# A nanobody against a Synechococcus DUF2555 protein

The target is a small DUF2555 domain-containing protein from an unclassified Synechococcus, and the sequence used here may be just one domain of it.

Target sequence: MSSAGITEEQLARFDEEGVADLARRLEDDDYATPFAGLADWHLLRALAIHRPELTFPYVHLIDQEPFDED

The binder is a 124-residue nanobody, numbered sequentially along its chain rather than by an antibody scheme.

Starting nanobody: QVQLQESGGGLVQAGGSLKLSCTASGLTSSISAMGWFRQIARKKREFVASISSRDGSTNYLDSVKGRFIISRDDAKNTLYLQMNSLKPEDTAVYYCAALEVFIYGGGLYYSIYWGQGTQVTVSS

Co-folded model of the target and the binder:
């Protein structure tokens, strides 16, 4: 999965509400395609590196891949 | 071994202030953020505030914005939560947390470390 469209400027534009929406989509796991879910997952991962203060509330989602349950 | 110990909890009247401390040992360069959660009896643990180890950026639960201030003293490895204008609904056990993030094998891995908690009780 490529992150070519994710930049630090894009990540810097996220606010608390934007991350909450991303987390809600990942938690609902109601994506039309697996690629849409992986793209949101990759975005959350990038945010966790660059904006950890914003992703801190959602660490439970970050520990789990959306499509791999043990 | 990341170890976290909270202190500074207690009983305070509504409208009052309290400052929580969290001393940390064993912190590594992989610790990306630290923060506070709270747990009201019979409810899930709720995010309160966080601060980035990367650049000091902060994030707050909406209901505490303007009343709570998170800060960190790197020389003392101590995280603080200044709680002002306290309300009875702020009554909870407050937990310090540290978030470790690292990349391995193309995967992103998270570890979260918790303190034992400190009780804050706000009387009306």
């Amino acid at each position: 999965m490529s992150s070519a469209g994710i930049t630090e400027e894009q990540l810097a534009r996220f606010d608390e509400e934007g991350v909450a929406d991303l987390a809600r989509r990942l938690e609902d796991d109601d994506y039309a395609t697996p690629f849409a879910g992986l793209a949101d997952w990759h975005l959350l991962r990038a945010l966790a590196i660059h904006r950890p203060e914003l992703t801190f509330p959602y660490v439970h989602l970050i520990d789990q891949e959306p499509f791999d349950e043990d | 071994q990341v170890q976290l110990q909270e202190s500074g909890g207690g009983l305070v009247q509504a409208g009052g202030s309290l400052k929580l401390s969290c001393t940390a040992s064993g912190l590594t360069s992989s610790i990306s953020a630290m923060g506070w959660f709270r747990q009201i009896a019979r409810k899930k643990r709720e995010f309160v505030a966080s601060i980035s180890s990367r650049d000091g950026s902060t994030n707050y639960l909406d209901s505490v914005k303007g009343r709570f201030i998170i800060s960190r003293d790197d020389a003392k490895n101590t995280l603080y939560l200044q709680m002002n204008s306290l309300k009875p609904e702020d009554t909870a056990v407050y937990y310090c947390a540290a978030l470790e993030v690292f990349i391995y094998g193309g995967g992103l891995y998270y570890s979260i470390y918790w303190g034992q908690g400190t009780q804050v009780t706000v009387s009306s």

The site on the target is mostly helical, comprising Glu27, Arg45, Ala48, Ile49, Pro52, Glu53, Phe56, Val59 and His60, with Pro57, Ile62 and Asp63 in loops.

All structures and outcomes here are computed, and none has been tested at the bench. Each design is compared with the parent, meaning the best sequence up to that point. The starting nanobody has no reliable placement on the target.

## Across the three CDRs

The first design, G107Y in CDR3, is computed to be neutral. Tyrosine adds a large aromatic surface and removes some of glycine's backbone freedom, but the nanobody remains without a dependable pose. The parent stays as it is.

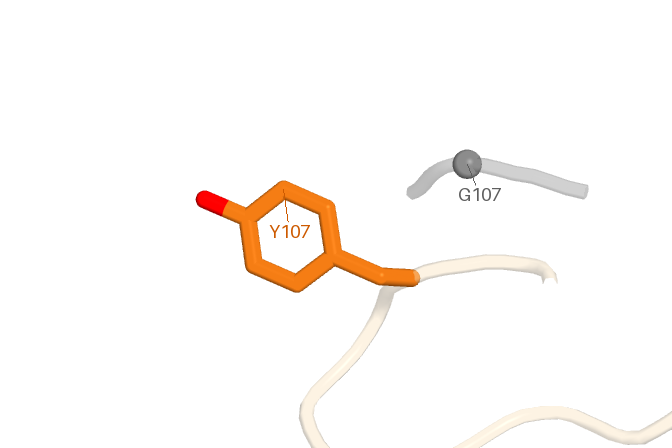
G107Y with the old binder overlaid on the new pose, old side chain in gray and new in orange; target residues, blue in these close-ups, are too distant to appear. These views use one predicted model apiece and draw its polar contacts as dashes; the discussion ignores those that don't recur across predictions.

L99D, also in CDR3, comes out as unfavorable. A hydrophobic side chain gives way to a short carboxylate, which is costly to bury without a polar partner. That is a possible reason, though neither version is placed well enough to confirm it.

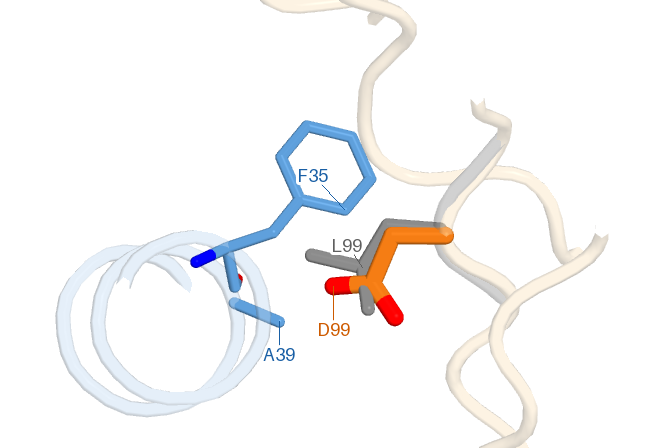
L99D near target Phe35 and Ala39, with the old binder overlaid on the new pose.

In CDR2, N59Q is computed to be unfavorable. Glutamine keeps the amide and carries it one methylene farther out. With the docking uncertain before and after, no contact accounts for the penalty.

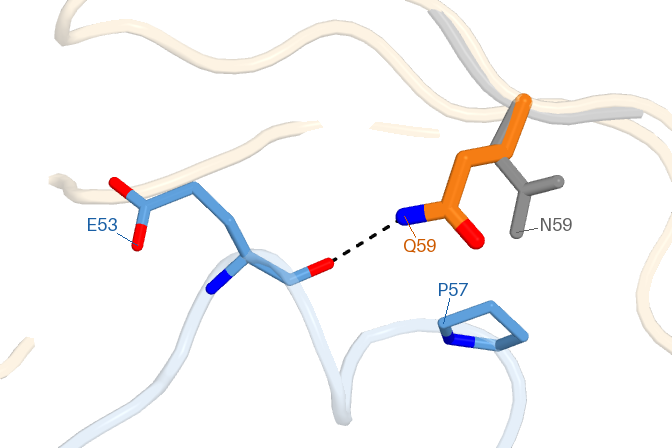
N59Q beside target Glu53 and Pro57, with the old binder superposed on the new pose.

Next door, T58S makes no appreciable difference to the prediction. The hydroxyl stays and a methyl group goes. The nanobody can now be placed, with Ser58 just grazing target Glu53, but this brings no overall advantage and the substitution is not kept.

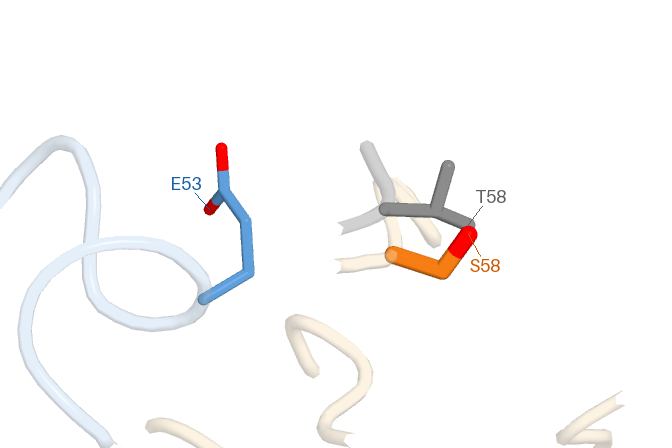
T58S and target Glu53.

The combination S32I/A33I/G35F/N59V is computed to be unfavorable. It puts bulky hydrophobic residues at three CDR1 positions and replaces the CDR2 amide with valine. Extra nonpolar surface generally helps only if it meets a matching shape, and no definite pose emerges here. The loss cannot be assigned to any one substitution.

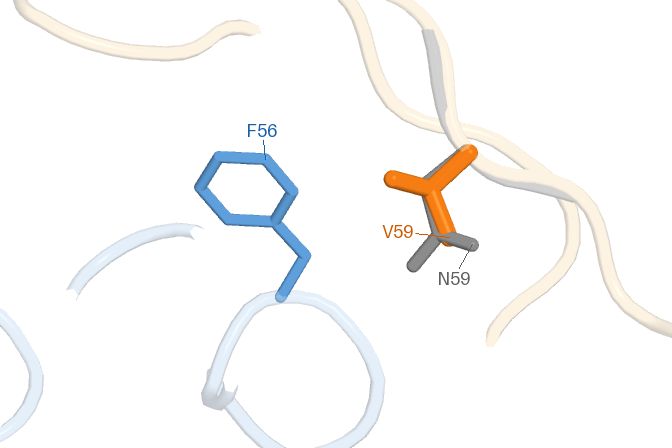
N59V, from the combined design, near target Phe56, with the old binder overlaid on the new pose.

G35W on its own is also unfavorable in the calculation. This position lies at the end of CDR1, where the loop returns to the sheet, and an indole may crowd neighbors that sit comfortably beside glycine. That is only an inference, since the complex remains ill defined.

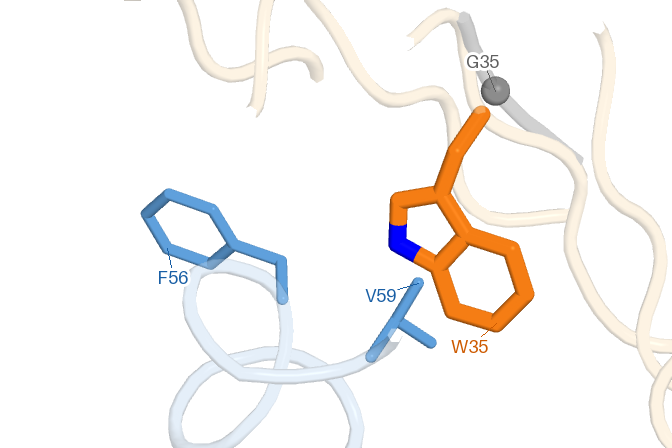
G35W with target Phe56 and Val59, the old binder superposed on the new pose.

For G35L/S57K/N59D/L99E, the computed effect is unfavorable. The design enlarges position 35 and introduces charges into CDR2 and CDR3, without settling on the target. Every design that replaces Gly35 does worse, which suggests limited room, although only the tryptophan is tested alone.

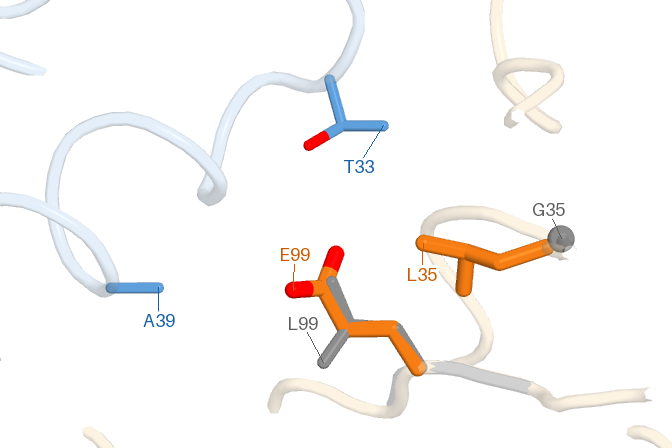
L99E and G35L near target Thr33 and Ala39, with the old binder overlaid on the new pose.

## CDR3 and its neighboring loops

R54Q/L99I/V101M/G107Y is computed to be unfavorable. It removes a positive charge from CDR2, reshapes two hydrophobic side chains in CDR3 and repeats the tyrosine at 107. Because G107Y alone is neutral, suspicion falls on the other three or on the combination, but the placement is too uncertain to go further.

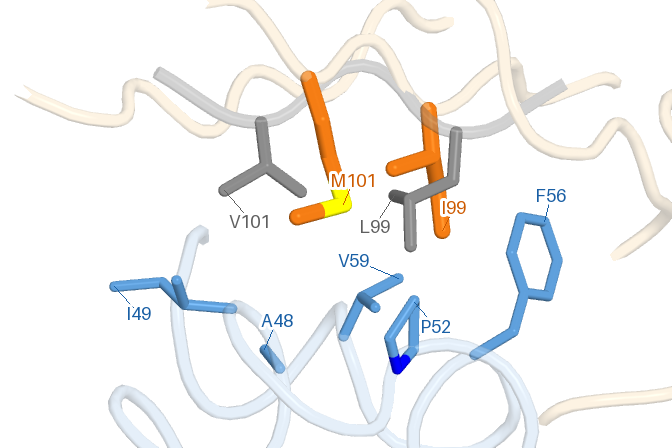
L99I and V101M with target Ala48, Ile49, Pro52, Phe56 and Val59.

L99K gives an unfavorable prediction, and the docking is again unresolved. Lysine and aspartate both do worse than leucine here, so the sign of the charge seems unimportant. The simplest reading is that position 99 prefers a nonpolar side chain.

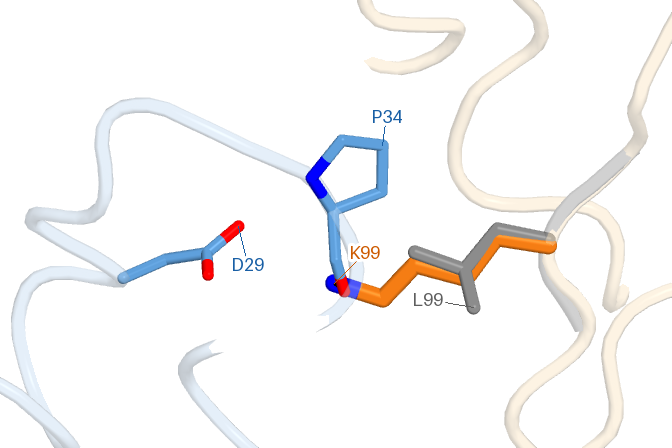
L99K near target Asp29 and Pro34, with the old binder superposed on the new pose.

In CDR1, S32R is computed to be unfavorable. A small hydroxyl side chain becomes a long, charged one. The target is acidic overall, yet the added positive charge yields no trustworthy pose, so there are no contacts to explain the result.

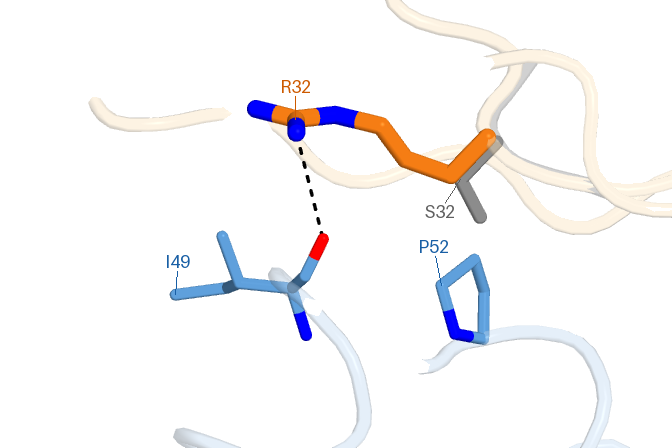
S32R with target Ile49 and Pro52.

L108P, in CDR3, is computed to be strongly favorable and becomes the parent. Where the leucine version has no settled position, the nanobody now docks with the Pro108 ring against target Ile49 and the Pro108 backbone hydrogen-bonded to target Arg45. Proline has no amide hydrogen, so its carbonyl must be the acceptor.

Leucine could in principle offer both a carbonyl and a hydrophobic surface, so the advantage probably lies in conformation. Proline restricts the backbone, and may hold this long loop in a shape that fits the helix carrying Arg45 and Ile49.

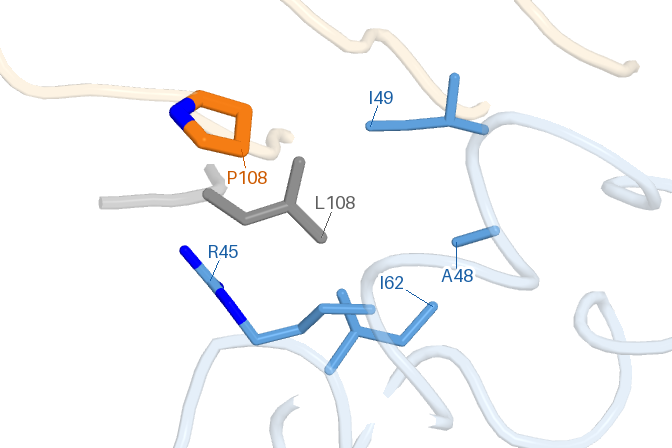
L108P among target Arg45, Ala48, Ile49 and Ile62.

## CDR2 and the base of CDR3

R54I in CDR2 is computed to be about neutral. In the parent, binder Arg54 hydrogen-bonds to the backbone of target Ile49 and His50. Isoleucine gives up that bonding and rests on target Pro52, while binder Val101 loses its contact with Ile49. The new nonpolar contact may roughly offset the losses, and the parent is retained.

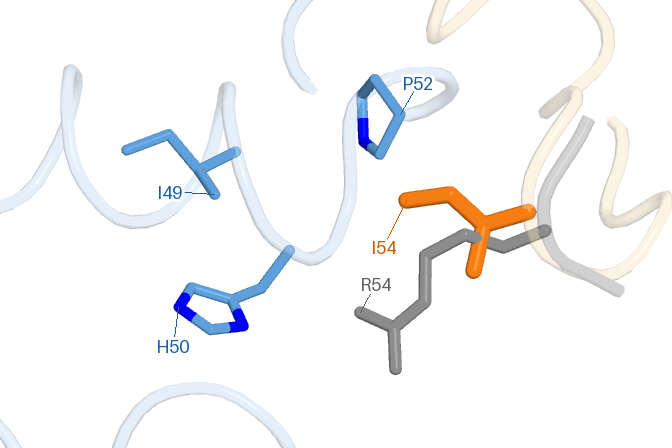
R54I with target Ile49, His50 and Pro52.

N59I likewise leaves the prediction about where it was, and is not carried forward. Binder Asn59 lies against target Glu53 and Leu54 and hydrogen-bonds to the Glu53 backbone. Isoleucine cannot make that bond, but keeps both neighbors and reaches target Glu16, while binder Arg54 picks up a contact with His50. In this background the amide appears dispensable.

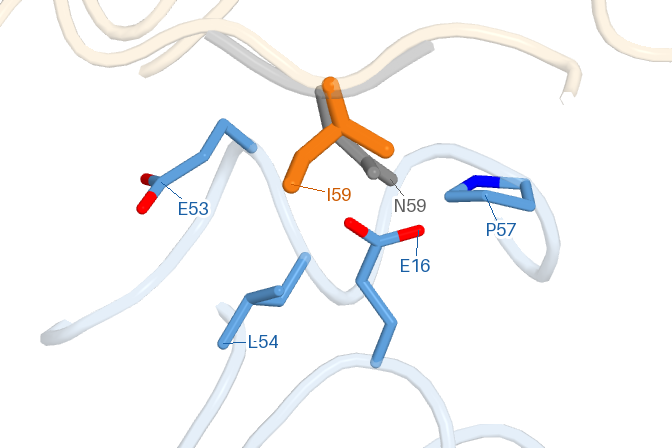
N59I with target Glu16, Glu53, Leu54 and Pro57.

With L99M, the computed result is essentially unchanged, so leucine stays. Binder Leu99 sits against target Phe56, and the more flexible methionine keeps that contact and extends to Val59. A nonpolar partner for Phe56 fits the earlier penalties for charge at 99, although those arise in a different parent. Extra reach adds nothing evident.

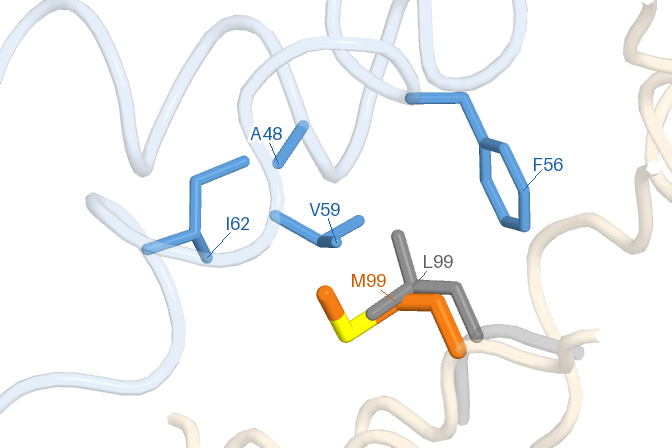
L99M among target Ala48, Phe56, Val59 and Ile62.

The design S32A/R54I/S57G/Y104L is computed to be favorable, and all four substitutions pass into the parent. In CDR1, Ala32 meets target Pro52 as the serine did. In CDR2, Ile54 gives up the arginine's bonding to the Ile49 and His50 backbone and only brushes Glu53, while Gly57 loses the serine's contact with Glu53. Position 104 in CDR3 makes no persistent target contact as either tyrosine or leucine.

The gains appear elsewhere, because the whole nanobody shifts. Framework Phe37 now meets target His60, the backbone of binder Arg45 hydrogen-bonds to that histidine, and binder Ser52 hydrogen-bonds to Glu53. In exchange, binder Ala33 leaves Pro52, and binder Ser50 and Asn59 lose their hydrogen bonds to the Glu53 backbone.

Smaller side chains may let the framework settle closer to the target. No single substitution can take the credit, however, and R54I by itself is neutral.

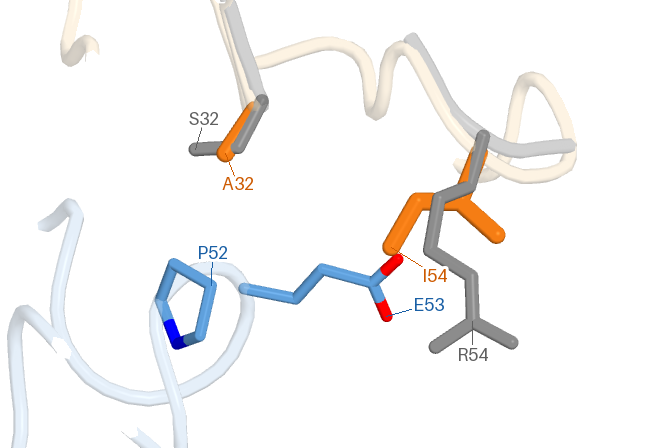
R54I and S32A near target Pro52 and Glu53, with the old binder overlaid on the new pose.

## Around target Phe56

The calculation finds A33M in CDR1 favorable, and this design becomes the parent. Binder Ala33 reaches only target Phe56, whereas methionine spans Pro52, Glu53 and Phe56. Its unbranched, flexible chain is well suited to following the surface from the proline ring to the aromatic ring. Binder Leu99 loses contact with Val59, and binder Tyr110 with Ala48, but better filling of this patch apparently outweighs both.

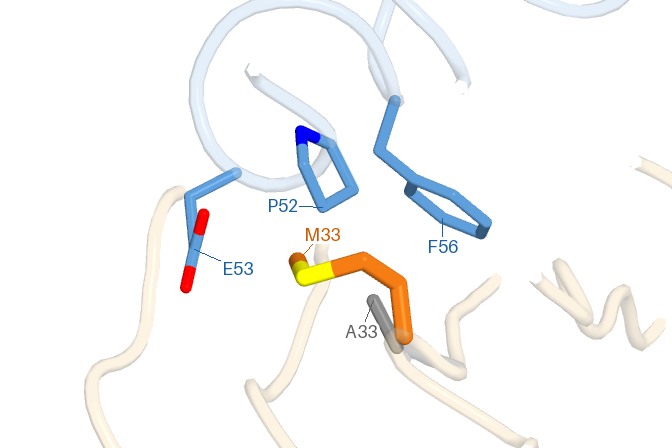
A33M with target Pro52, Glu53 and Phe56.

S50T in CDR2 is computed to be strongly unfavorable and is dropped. Both serine and threonine touch target Phe56, so the position itself looks little changed. The losses are in the framework, where Phe47 comes away from Phe56 and Phe37 from Val59. The added methyl group probably acts as a wedge in a tight spot, keeping the framework aromatics from seating fully.

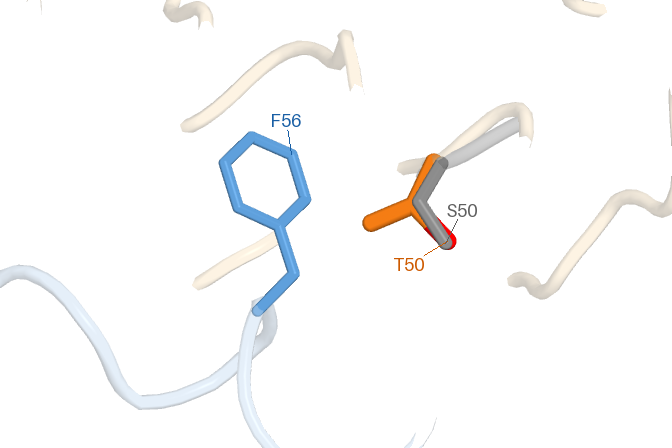
S50T beside target Phe56.

## What the target asks of a binder

The best design overall carries S32A/A33M/R54I/S57G/Y104L/L108P. It is computed to be far more favorable than the start, although its interface is predicted with only moderate confidence.

Final nanobody: QVQLQESGGGLVQAGGSLKLSCTASGLTSSIAMMGWFRQIARKKREFVASISSIDGGTNYLDSVKGRFIISRDDAKNTLYLQMNSLKPEDTAVYYCAALEVFILGGGPYYSIYWGQGTQVTVSS

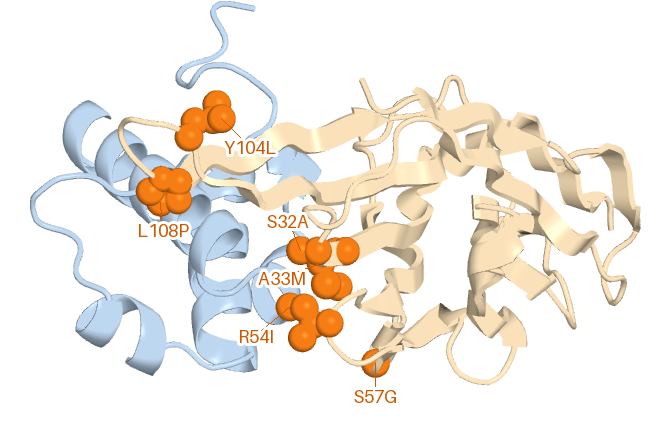
The final complex, with the target in pale blue, the binder in pale orange and the side chains that differ from the start as orange spheres.

The predictions favor a largely nonpolar surface built around target Pro52 and Phe56. Binder Met33 and Leu99 touch both, Ala32 adds to the cover on Pro52, and Ser50 lies against Phe56. Framework Phe37 and Phe47 meet Phe56 and Pro57, with Phe37 extending to Val59 and His60. Position 33 benefits from a long, flexible hydrophobic side chain, position 99 accepts leucine or methionine, and position 50 does better with serine than with threonine.

In CDR3, the predictions favor proline at 108, which shares target Ile49 with Val101. Binder Tyr110 lies against target Arg45, Ile49 and Ile62, hydrogen-bonding to Arg45 and the Ile62 backbone, while Ile112 covers Val59, Ile62 and Asp63. The framework supplies further hydrogen bonds, from Lys44 to the target Glu27 backbone, from the binder Arg45 backbone to His60, and from Trp114 to Asp63. Apart from Pro108, these roles rest on the modelled contacts rather than on favorable substitutions.

The predictions weigh against charge at binder position 99, arginine at 32, bulk at 35 and glutamine at 59, though all of that evidence comes from poorly placed complexes. The hydrogen bonds made by Arg54 and Asn59 appear expendable. The clearest thing to avoid is branching at position 50, where even one extra methyl group is predicted to disturb the fit around Phe56.